The target is a transposase from Streptosporangiaceae, or possibly one domain of it.

Target sequence: MVTWHGPDGIQIDAITLDQRAVLKITQQINGRTYTLGYCRHPREVAVYVDLADLVEVIPFPQGHRLASRPS

The binder is an antibody Fv with a heavy and a light chain, each numbered sequentially rather than by an antibody convention.

Starting design: VH: EVQLVQSGPELKKPGASVKVSCKASGYSSTLGNINWVRQAPGQGLEWMGWIRSYDYEPTYADDFKGRFVFSLDTSVSTAYLQISSLKAEDTAVYYCERNRPLLNWGQGTLVTVSS VL: DIQVTQSPSSLSASVGDRVTITCITSTDVFHFMNWYQQKPGKVPKLLISGAMHLRPGVPSRFSGSGSGTDFTLTISSLQPEDVATYYCLQEDSYPLTFGQGTKVEIK

Here is the predicted structure of the unmutated complex.
Amino acid sequence: MVTWHGPDGIQIDAITLDQRAVLKITQQINGRTYTLGYCRHPREVAVYVDLADLVEVIPFPQGHRLASRPS
Amino acid sequence: EVQLVQSGPELKKPGASVKVSCKASGYSSTLGNINWVRQAPGQGLEWMGWIRSYDYEPTYADDFKGRFVFSLDTSVSTAYLQISSLKAEDTAVYYCERNRPLLNWGQGTLVTVSS
Amino acid sequence: DIQVTQSPSSLSASVGDRVTITCITSTDVFHFMNWYQQKPGKVPKLLISGAMHLRPGVPSRFSGSGSGTDFTLTISSLQPEDVATYYCLQEDSYPLTFGQGTKVEIK
């Protein structure tokens, strides 16, 4: 499982949902985890967080991190 | 925790211009990506488009291409919506929202356009 | 553009009633559906993201379900403070599109 962390408790996980690969964006608030949403492509993470603030926890085929992937 | 404070209400005549501001403040001082939503009196919500803070690239919904211009000034953490050649049908509350999932809404700015 | 058809446009129910609001999209939007509550004179508030995920502080009587093209917001036991207009929003494709809204009132 590939995970990124952002500021303010943001976490992004690569998951399978309903047989499709997606990214799940969550936020930890007061010790609880809440789902902000999903996106299909790493480039779309930028709509939730500033990509420059993300830190990869587990190696993932790159990009800056997500922002350098072509659309 | 990030708060968006919009400029005050505007009363304009048809043909004038208006510039609505949306200032971000709070623990994180980054402006983020700003969406704009319109709500005419008694009507529903309408997504107008957004502007990315990363590269300042705006995206407009079709009905808002032309007279509506989004801009950012990251030095003061402020987004702007400019509407030129105002028409009576532009009378609405205009909301700004930071990032997705459209969670952090500004308080709204009423723009009234009357002859 | 993805059409989002929300129904009903309004409803009136008693305190304690189960209320169901439906949004149907013209194309498959997967789980990319949000639900908003707008109380009279207030800004919209996000209740549910990703079709089913409640935001912090949202009462558990609210729930969301569905995926693909058919989505439902349910209030299991309507309360006086739930008087509002409810909107769905698809976030699958630009332009983002709201449903027309459902005005909920107490009888």

The site spans several strands, nearby loops and a short helix. At the start, the light chain covers the target's strands around L17, T35 and Y38 and forms salt bridges with target R20 and R40. The heavy chain rests mainly against the helical target residues V47 and Y48. Every structure and outcome here is computed by a model, not measured in an assay.

## Candidate 1

Does light F30M/F32L/P56V affect how the binder binds the target?

Prediction: It doesn't appear to, and the starting design remains the current lead.

In CDR-L1, light M30 keeps the phenylalanine's contacts with target R20 and V22 but exchanges L17 for R40. Light F32 lay against target Y38, C39 and R40, whereas leucine reaches only Y38. In CDR-L2, light V56 stays on target Y34 and adds I29. All three swaps are nonpolar, so the gains and losses may simply balance.

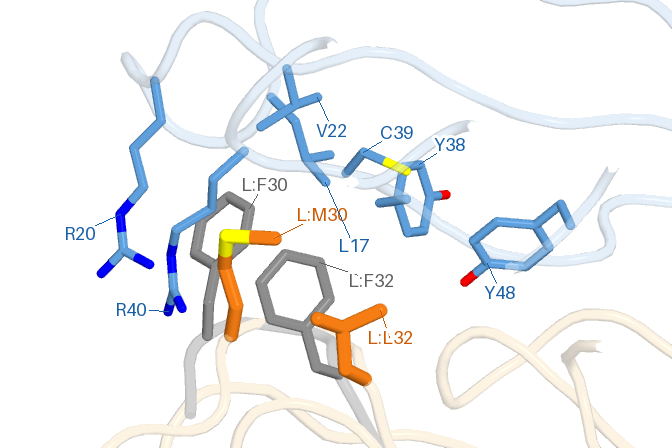
Light F30M/F32L near target R20, V22, Y38 and R40, with old side chains in gray, new ones in orange and target residues in blue. These views use one predicted model apiece and draw its polar contacts as dashes; the text goes by what most predictions agree on, which may be fewer bonds.

## Candidate 2

True or false: heavy L31N/light F32N would boost affinity for the target.

Prediction: True, modelled affinity rises sharply, and this becomes the current lead.

Light N32 gives up the ring's contacts with target C39 and R40, but stays against Y38 and hydrogen bonds to its backbone. A small amide suits an exposed strand backbone, which a phenyl ring can only cover. In CDR-H1, heavy L31 had no lasting contact, and asparagine only grazes target D50. Nearby, heavy S28 gains contact with target P7 and hydrogen bonds to D8, while light S49 loses its bond to the target L36 backbone. The new hydrogen bonds plausibly help, but neither mutation can be credited alone.

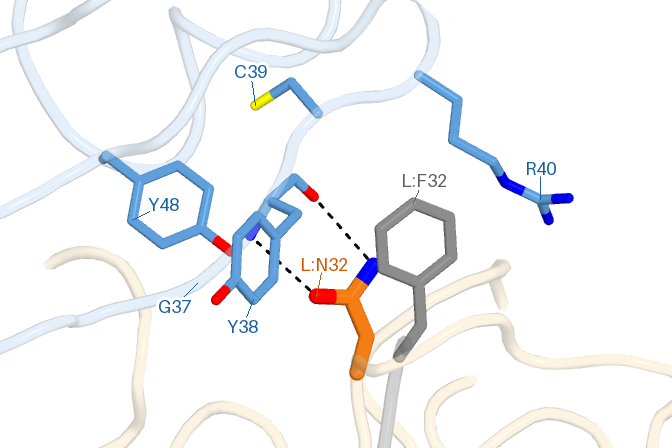
Light F32N beside target Y38, C39 and R40.

## Candidate 3

How does heavy R100K/light S49K compare with the current lead?

Prediction: It probably underperforms, so the pair is dropped.

Heavy R100, in CDR-H3, lay against target V47 and Y48 and shared a backbone hydrogen bond with V47. Lysine keeps the charge but only brushes target D8 and Q27. In the framework, light K49 still touches target L36 but loses the serine's hydrogen bond to the T35 backbone, perhaps because it is too long for that spot. The binder shifts, and heavy N31 replaces heavy S28 at target D8. Either mutation could be responsible.

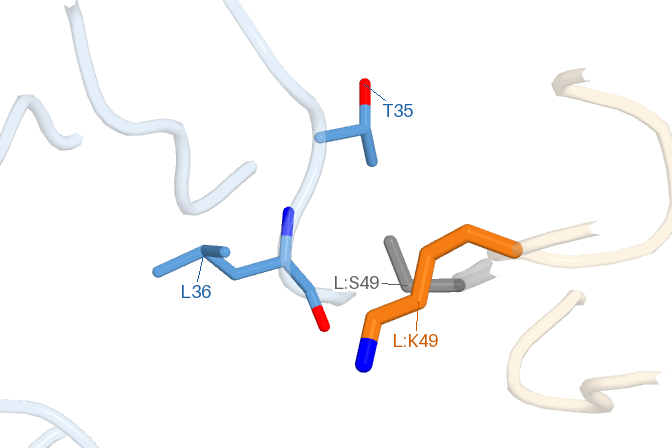
Light S49K beside target T35 and L36.

## Candidate 4

Does heavy Y54Q bring about stronger binding than the current lead's?

Prediction: No, computed binding is about equal, and the lead stays.

Neither tyrosine nor glutamine makes a lasting target contact from this CDR-H2 position, which probably explains the indifference. Elsewhere, light R55 loses a hydrogen bond to target Q27 at no evident cost.

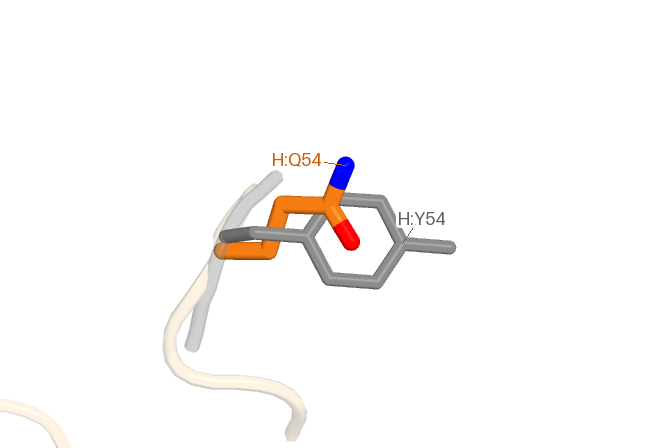
Heavy Y54Q, with no target residue close enough to be drawn.

## Candidate 5

What happens to binding if we go with light N32G?

Prediction: Binding is expected to weaken, so the asparagine is kept.

Without a side chain, light G32 neither touches target Y38 nor bonds to its backbone. Contacts also lapse between light F30 and target Y38, heavy R100 and target Y48, and light R55 and target Q27. This single change suggests that the asparagine helps anchor CDR-L1, although glycine's flexibility may also loosen the loop.

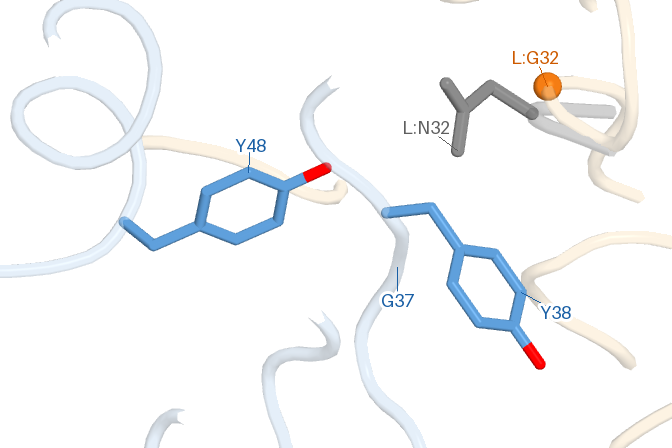
Light N32G near target G37, Y38 and Y48.

## Candidate 6

Does heavy L103Y/light G50I affect how the binder binds?

Prediction: It seems to: modelled binding weakens greatly, and both mutations are discarded.

Heavy residue 103, in CDR-H3, goes from grazing target Q27 to grazing L36. Light G50, in CDR-L2, only skimmed target L36 and Y38, while isoleucine presses against T35 and Y38. The binder moves, and heavy S28 and S29 lose contacts with target P7, D8 and D53, though new contacts form elsewhere. Both mutations add bulk, which may push the binder out of position.

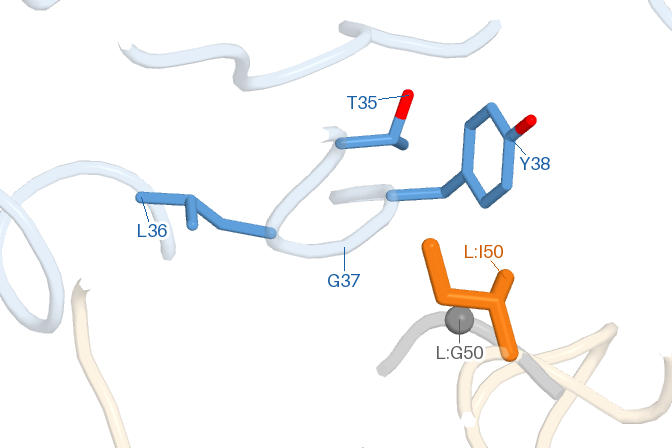
Light G50I against target T35, L36, G37 and Y38.

## Candidate 7

True or false: heavy Y54Q/light H31Y/light R55T would boost affinity.

Prediction: True, computed affinity goes up, and this is the new current lead.

In CDR-L1, light Y31 keeps the histidine's contacts with target L17 and Y38 and its hydrogen bond to D18, and now also rests against D18. Tyrosine offers both a broad ring and a donor for the carboxylate. In CDR-L2, light T55 trades the arginine's hydrogen bond to target Q27 for contact with Y34. Heavy L103 also settles on target Y34, and light P56 reaches R32, while heavy S29 and N33 lose bonds to target D53 and A46.

Heavy Q54 only brushes target D50 and was neutral alone, so the light mutations are the likelier contributors, in unknown shares.

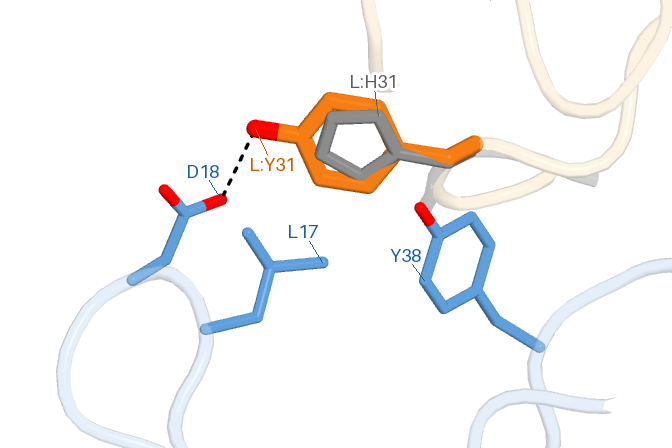
Light H31Y beside target L17, D18 and Y38.

## Candidate 8

How does heavy S29R/N33F fare against the current lead?

Prediction: It probably matches the lead and is not carried forward.

In CDR-H1, heavy F33 lies against target V47, Y48 and V49, where asparagine only skimmed A46 and V47. A ring suits that nonpolar patch. However, heavy R29 loses the serine's contact with target P7 and its backbone bond to D8, and heavy S28 also loses hydrogen bonds to D8. The effects may cancel, or both may be small.

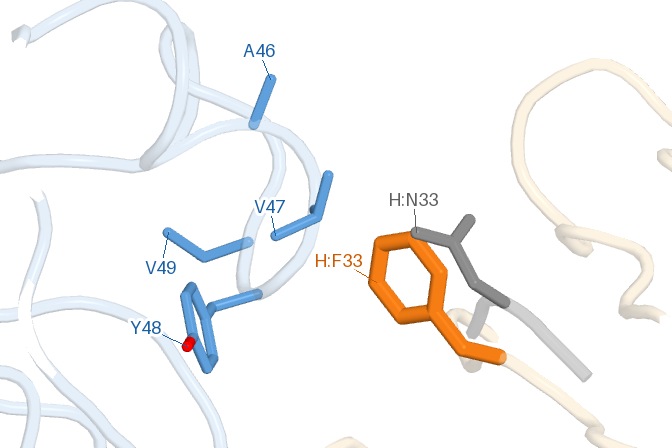
Heavy N33F beside target A46, V47, Y48 and V49.

## Candidate 9

Does heavy P101V give stronger binding than the current lead?

Prediction: No, modelled binding is level, so proline stays.

Heavy P101, in CDR-H3, rested on target L36. Valine loses that contact but forms a backbone hydrogen bond to target Q27, while heavy S28 loses its bond to the target D8 backbone. Proline's rigid ring seems dispensable here.

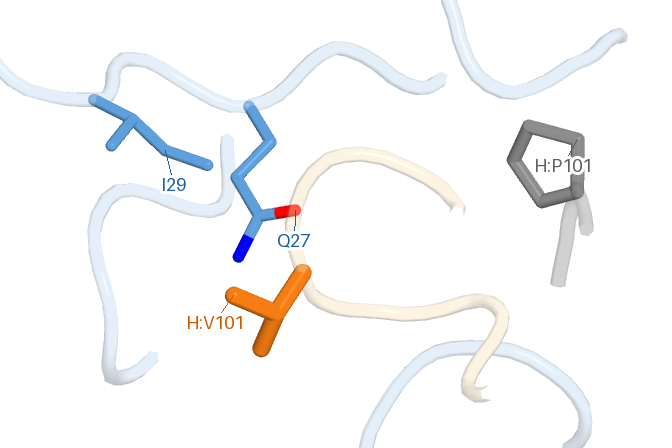
Heavy P101V near target Q27 and I29, with the old binder laid onto the new pose.

## Candidate 10

What happens with heavy L103Y/light Y31F/light Y94E?

Prediction: Computed binding gets weaker, and the lead is unchanged.

Light F31 still touches target L17, D18 and Y38 but has no hydroxyl to bond with D18. In CDR-L3, light E94 loses the tyrosine's contact with target V47, a poor partner for a charge. Heavy Y103 leaves target Y34, touching I29 and L36 and hydrogen bonding to Q27 instead. Any of the three could account for the decline.

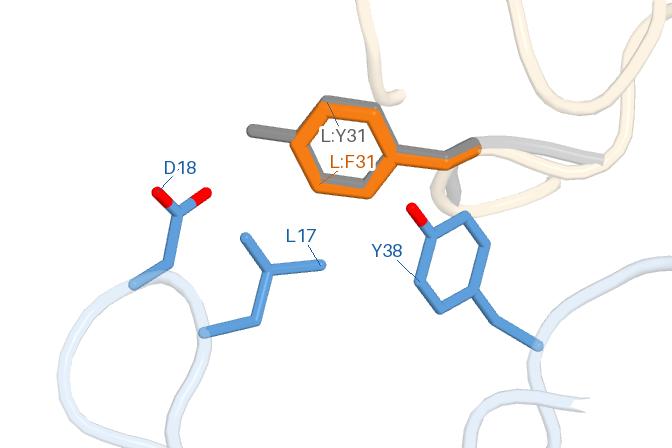
Light Y31F beside target L17, D18 and Y38.

## Candidate 11

Does heavy S29E/light Y31T make a difference to binding?

Prediction: It seems to: predicted binding falls steeply, and the pair is set aside.

Heavy E29 still touches target P7 but loses the backbone bond to D8 and puts a negative charge near target D8 and D53. Light T31 is too short to replace the ring, losing target L17 and D18 and only grazing Y38. Repulsion and lost contact are both plausible causes.

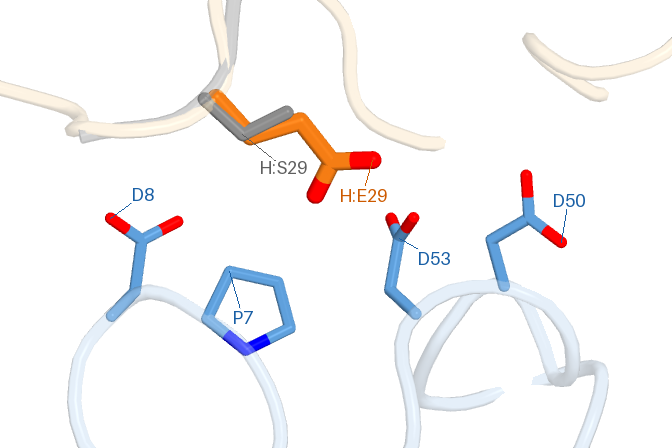
Heavy S29E among target P7, D8, D50 and D53.

## Candidate 12

True or false: light T55L would raise affinity.

Prediction: False, modelled affinity goes down, so threonine is retained.

Both side chains rest on target Y34, and elsewhere heavy W50 loses contact with target V47. The larger leucine might nudge the binder, but the contacts do not clearly explain the result.

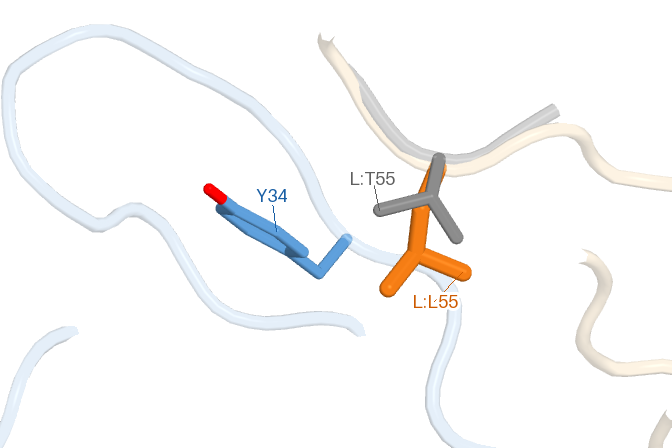
Light T55L beside target Y34.

## Candidate 13

How does heavy N33A measure up to the current lead?

Prediction: It probably performs about the same, and the lead stands.

The asparagine only skimmed target A46 and V47, and alanine makes no lasting contact. Since the candidate carrying phenylalanine here was also level, this position appears to contribute little.

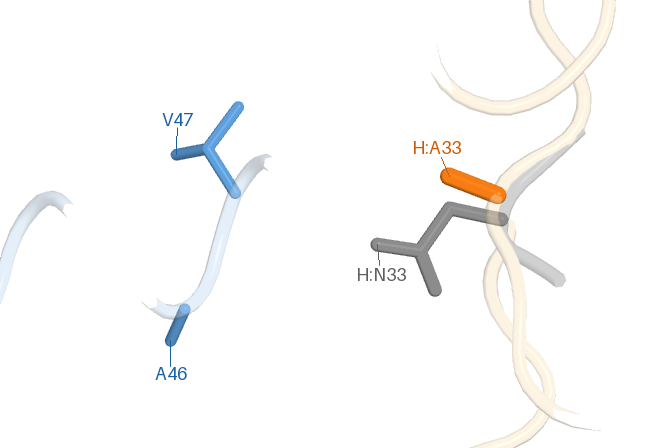
Heavy N33A near target A46 and V47.

## Candidate 14

Does light H53D bring about stronger binding than the current lead's?

Prediction: Yes, stronger binding is expected, and this becomes the current lead.

In CDR-L2, light D53 keeps the histidine's contact with target T35 and its hydrogen bond to Y38. It adds a hydrogen bond to target T35 and a salt bridge with K24. A carboxylate suits this cluster of lysine and hydroxyl donors, which probably explains the gain. Light F30 also reaches target C39, and light M52 reaches Y38, while heavy S28 and S29 lose some of their hold on target D8 and P7.

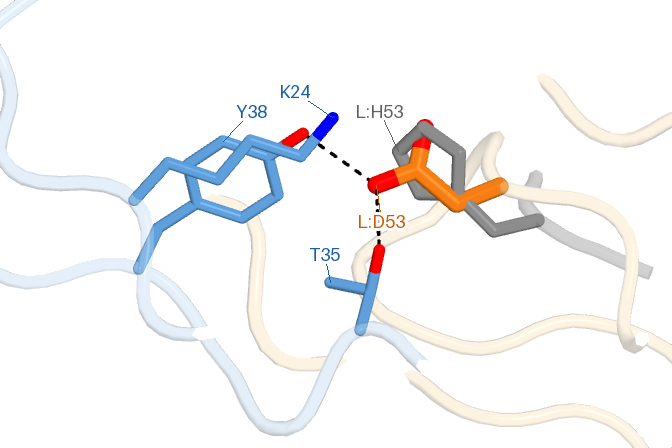
Light H53D among target K24, T35 and Y38.

## Candidate 15

What happens if we go with heavy P101V/light N32L/light D53N?

Prediction: Modelled binding weakens, and none of the three is kept.

Light N53 still touches target T35 and bonds to Y38, but the neutral amide loses the K24 salt bridge and the T35 hydrogen bond. Light L32 touches target Y38 without bonding to its backbone. Heavy V101 rests on target L36, as proline did. The binder shifts, and light F30 leaves target Y38 and C39. Heavy P101V was neutral in an earlier lead, so the lost light-chain polar contacts are the likelier cause.

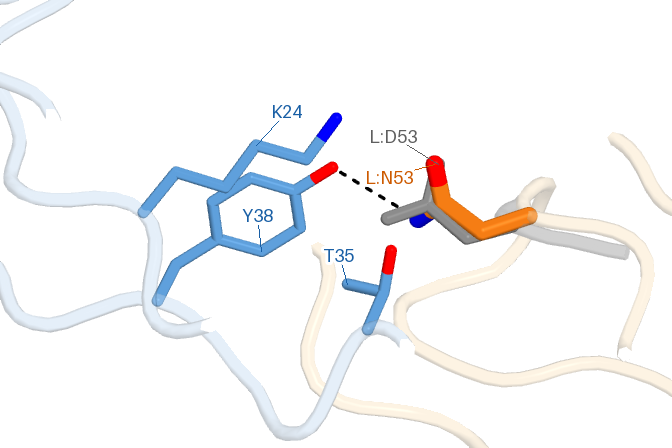
Light D53N beside target K24, T35 and Y38.

## The final design

The best design is candidate 14, carrying heavy L31N/Y54Q and light H31Y/F32N/H53D/R55T. It is predicted to bind far better than the start, and its interface is modelled with confidence.

Final design: VH: EVQLVQSGPELKKPGASVKVSCKASGYSSTNGNINWVRQAPGQGLEWMGWIRSQDYEPTYADDFKGRFVFSLDTSVSTAYLQISSLKAEDTAVYYCERNRPLLNWGQGTLVTVSS VL: DIQVTQSPSSLSASVGDRVTITCITSTDVFYNMNWYQQKPGKVPKLLISGAMDLTPGVPSRFSGSGSGTDFTLTISSLQPEDVATYYCLQEDSYPLTFGQGTKVEIK

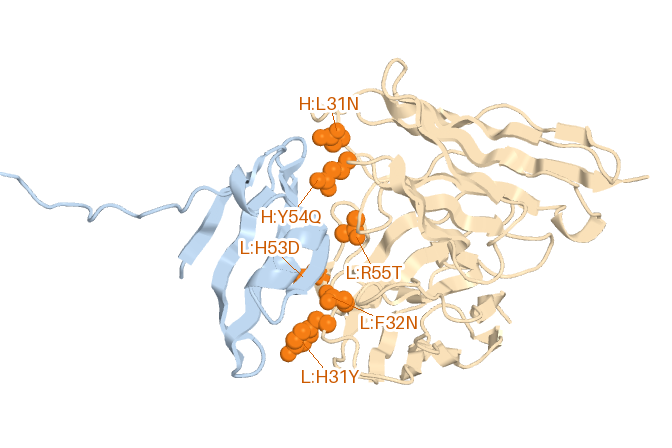
The whole final complex, with the target in pale blue, the binder in pale orange and side chains that differ from the start as orange spheres.

## What this target wants

The predictions favor a light chain that meets the strands around target Y38 with well-placed polar groups. Single mutations support asparagine at light 32, bonding to the target Y38 backbone, and aspartate at light 53, pairing with target K24, T35 and Y38. They also favor threonine over leucine at light 55, beside target Y34. Tyrosine at light 31, covering target L17 and Y38 and bonding to D18, is supported only by combined mutations.

Around these, light F30, M52 and P56 supply nonpolar contact, light S49 bonds to the target T35 backbone, and light D28 and D92 pair with target R40. Heavy R100, P101 and L103 rest on target V47, L36 and Y34, and heavy S28 bonds to target D8. Heavy 33, 54 and 101 tolerated the single substitutions tried.

The predictions argue against glycine at light 32. With less certainty, because these changes came in groups, they also disfavor losing the ring or hydrogen bond at light 31, removing the charge at light 53, adding bulk at light 49, light 50 or heavy 103, replacing heavy R100 or light Y94, and placing an acid at heavy 29 near target D8 and D53.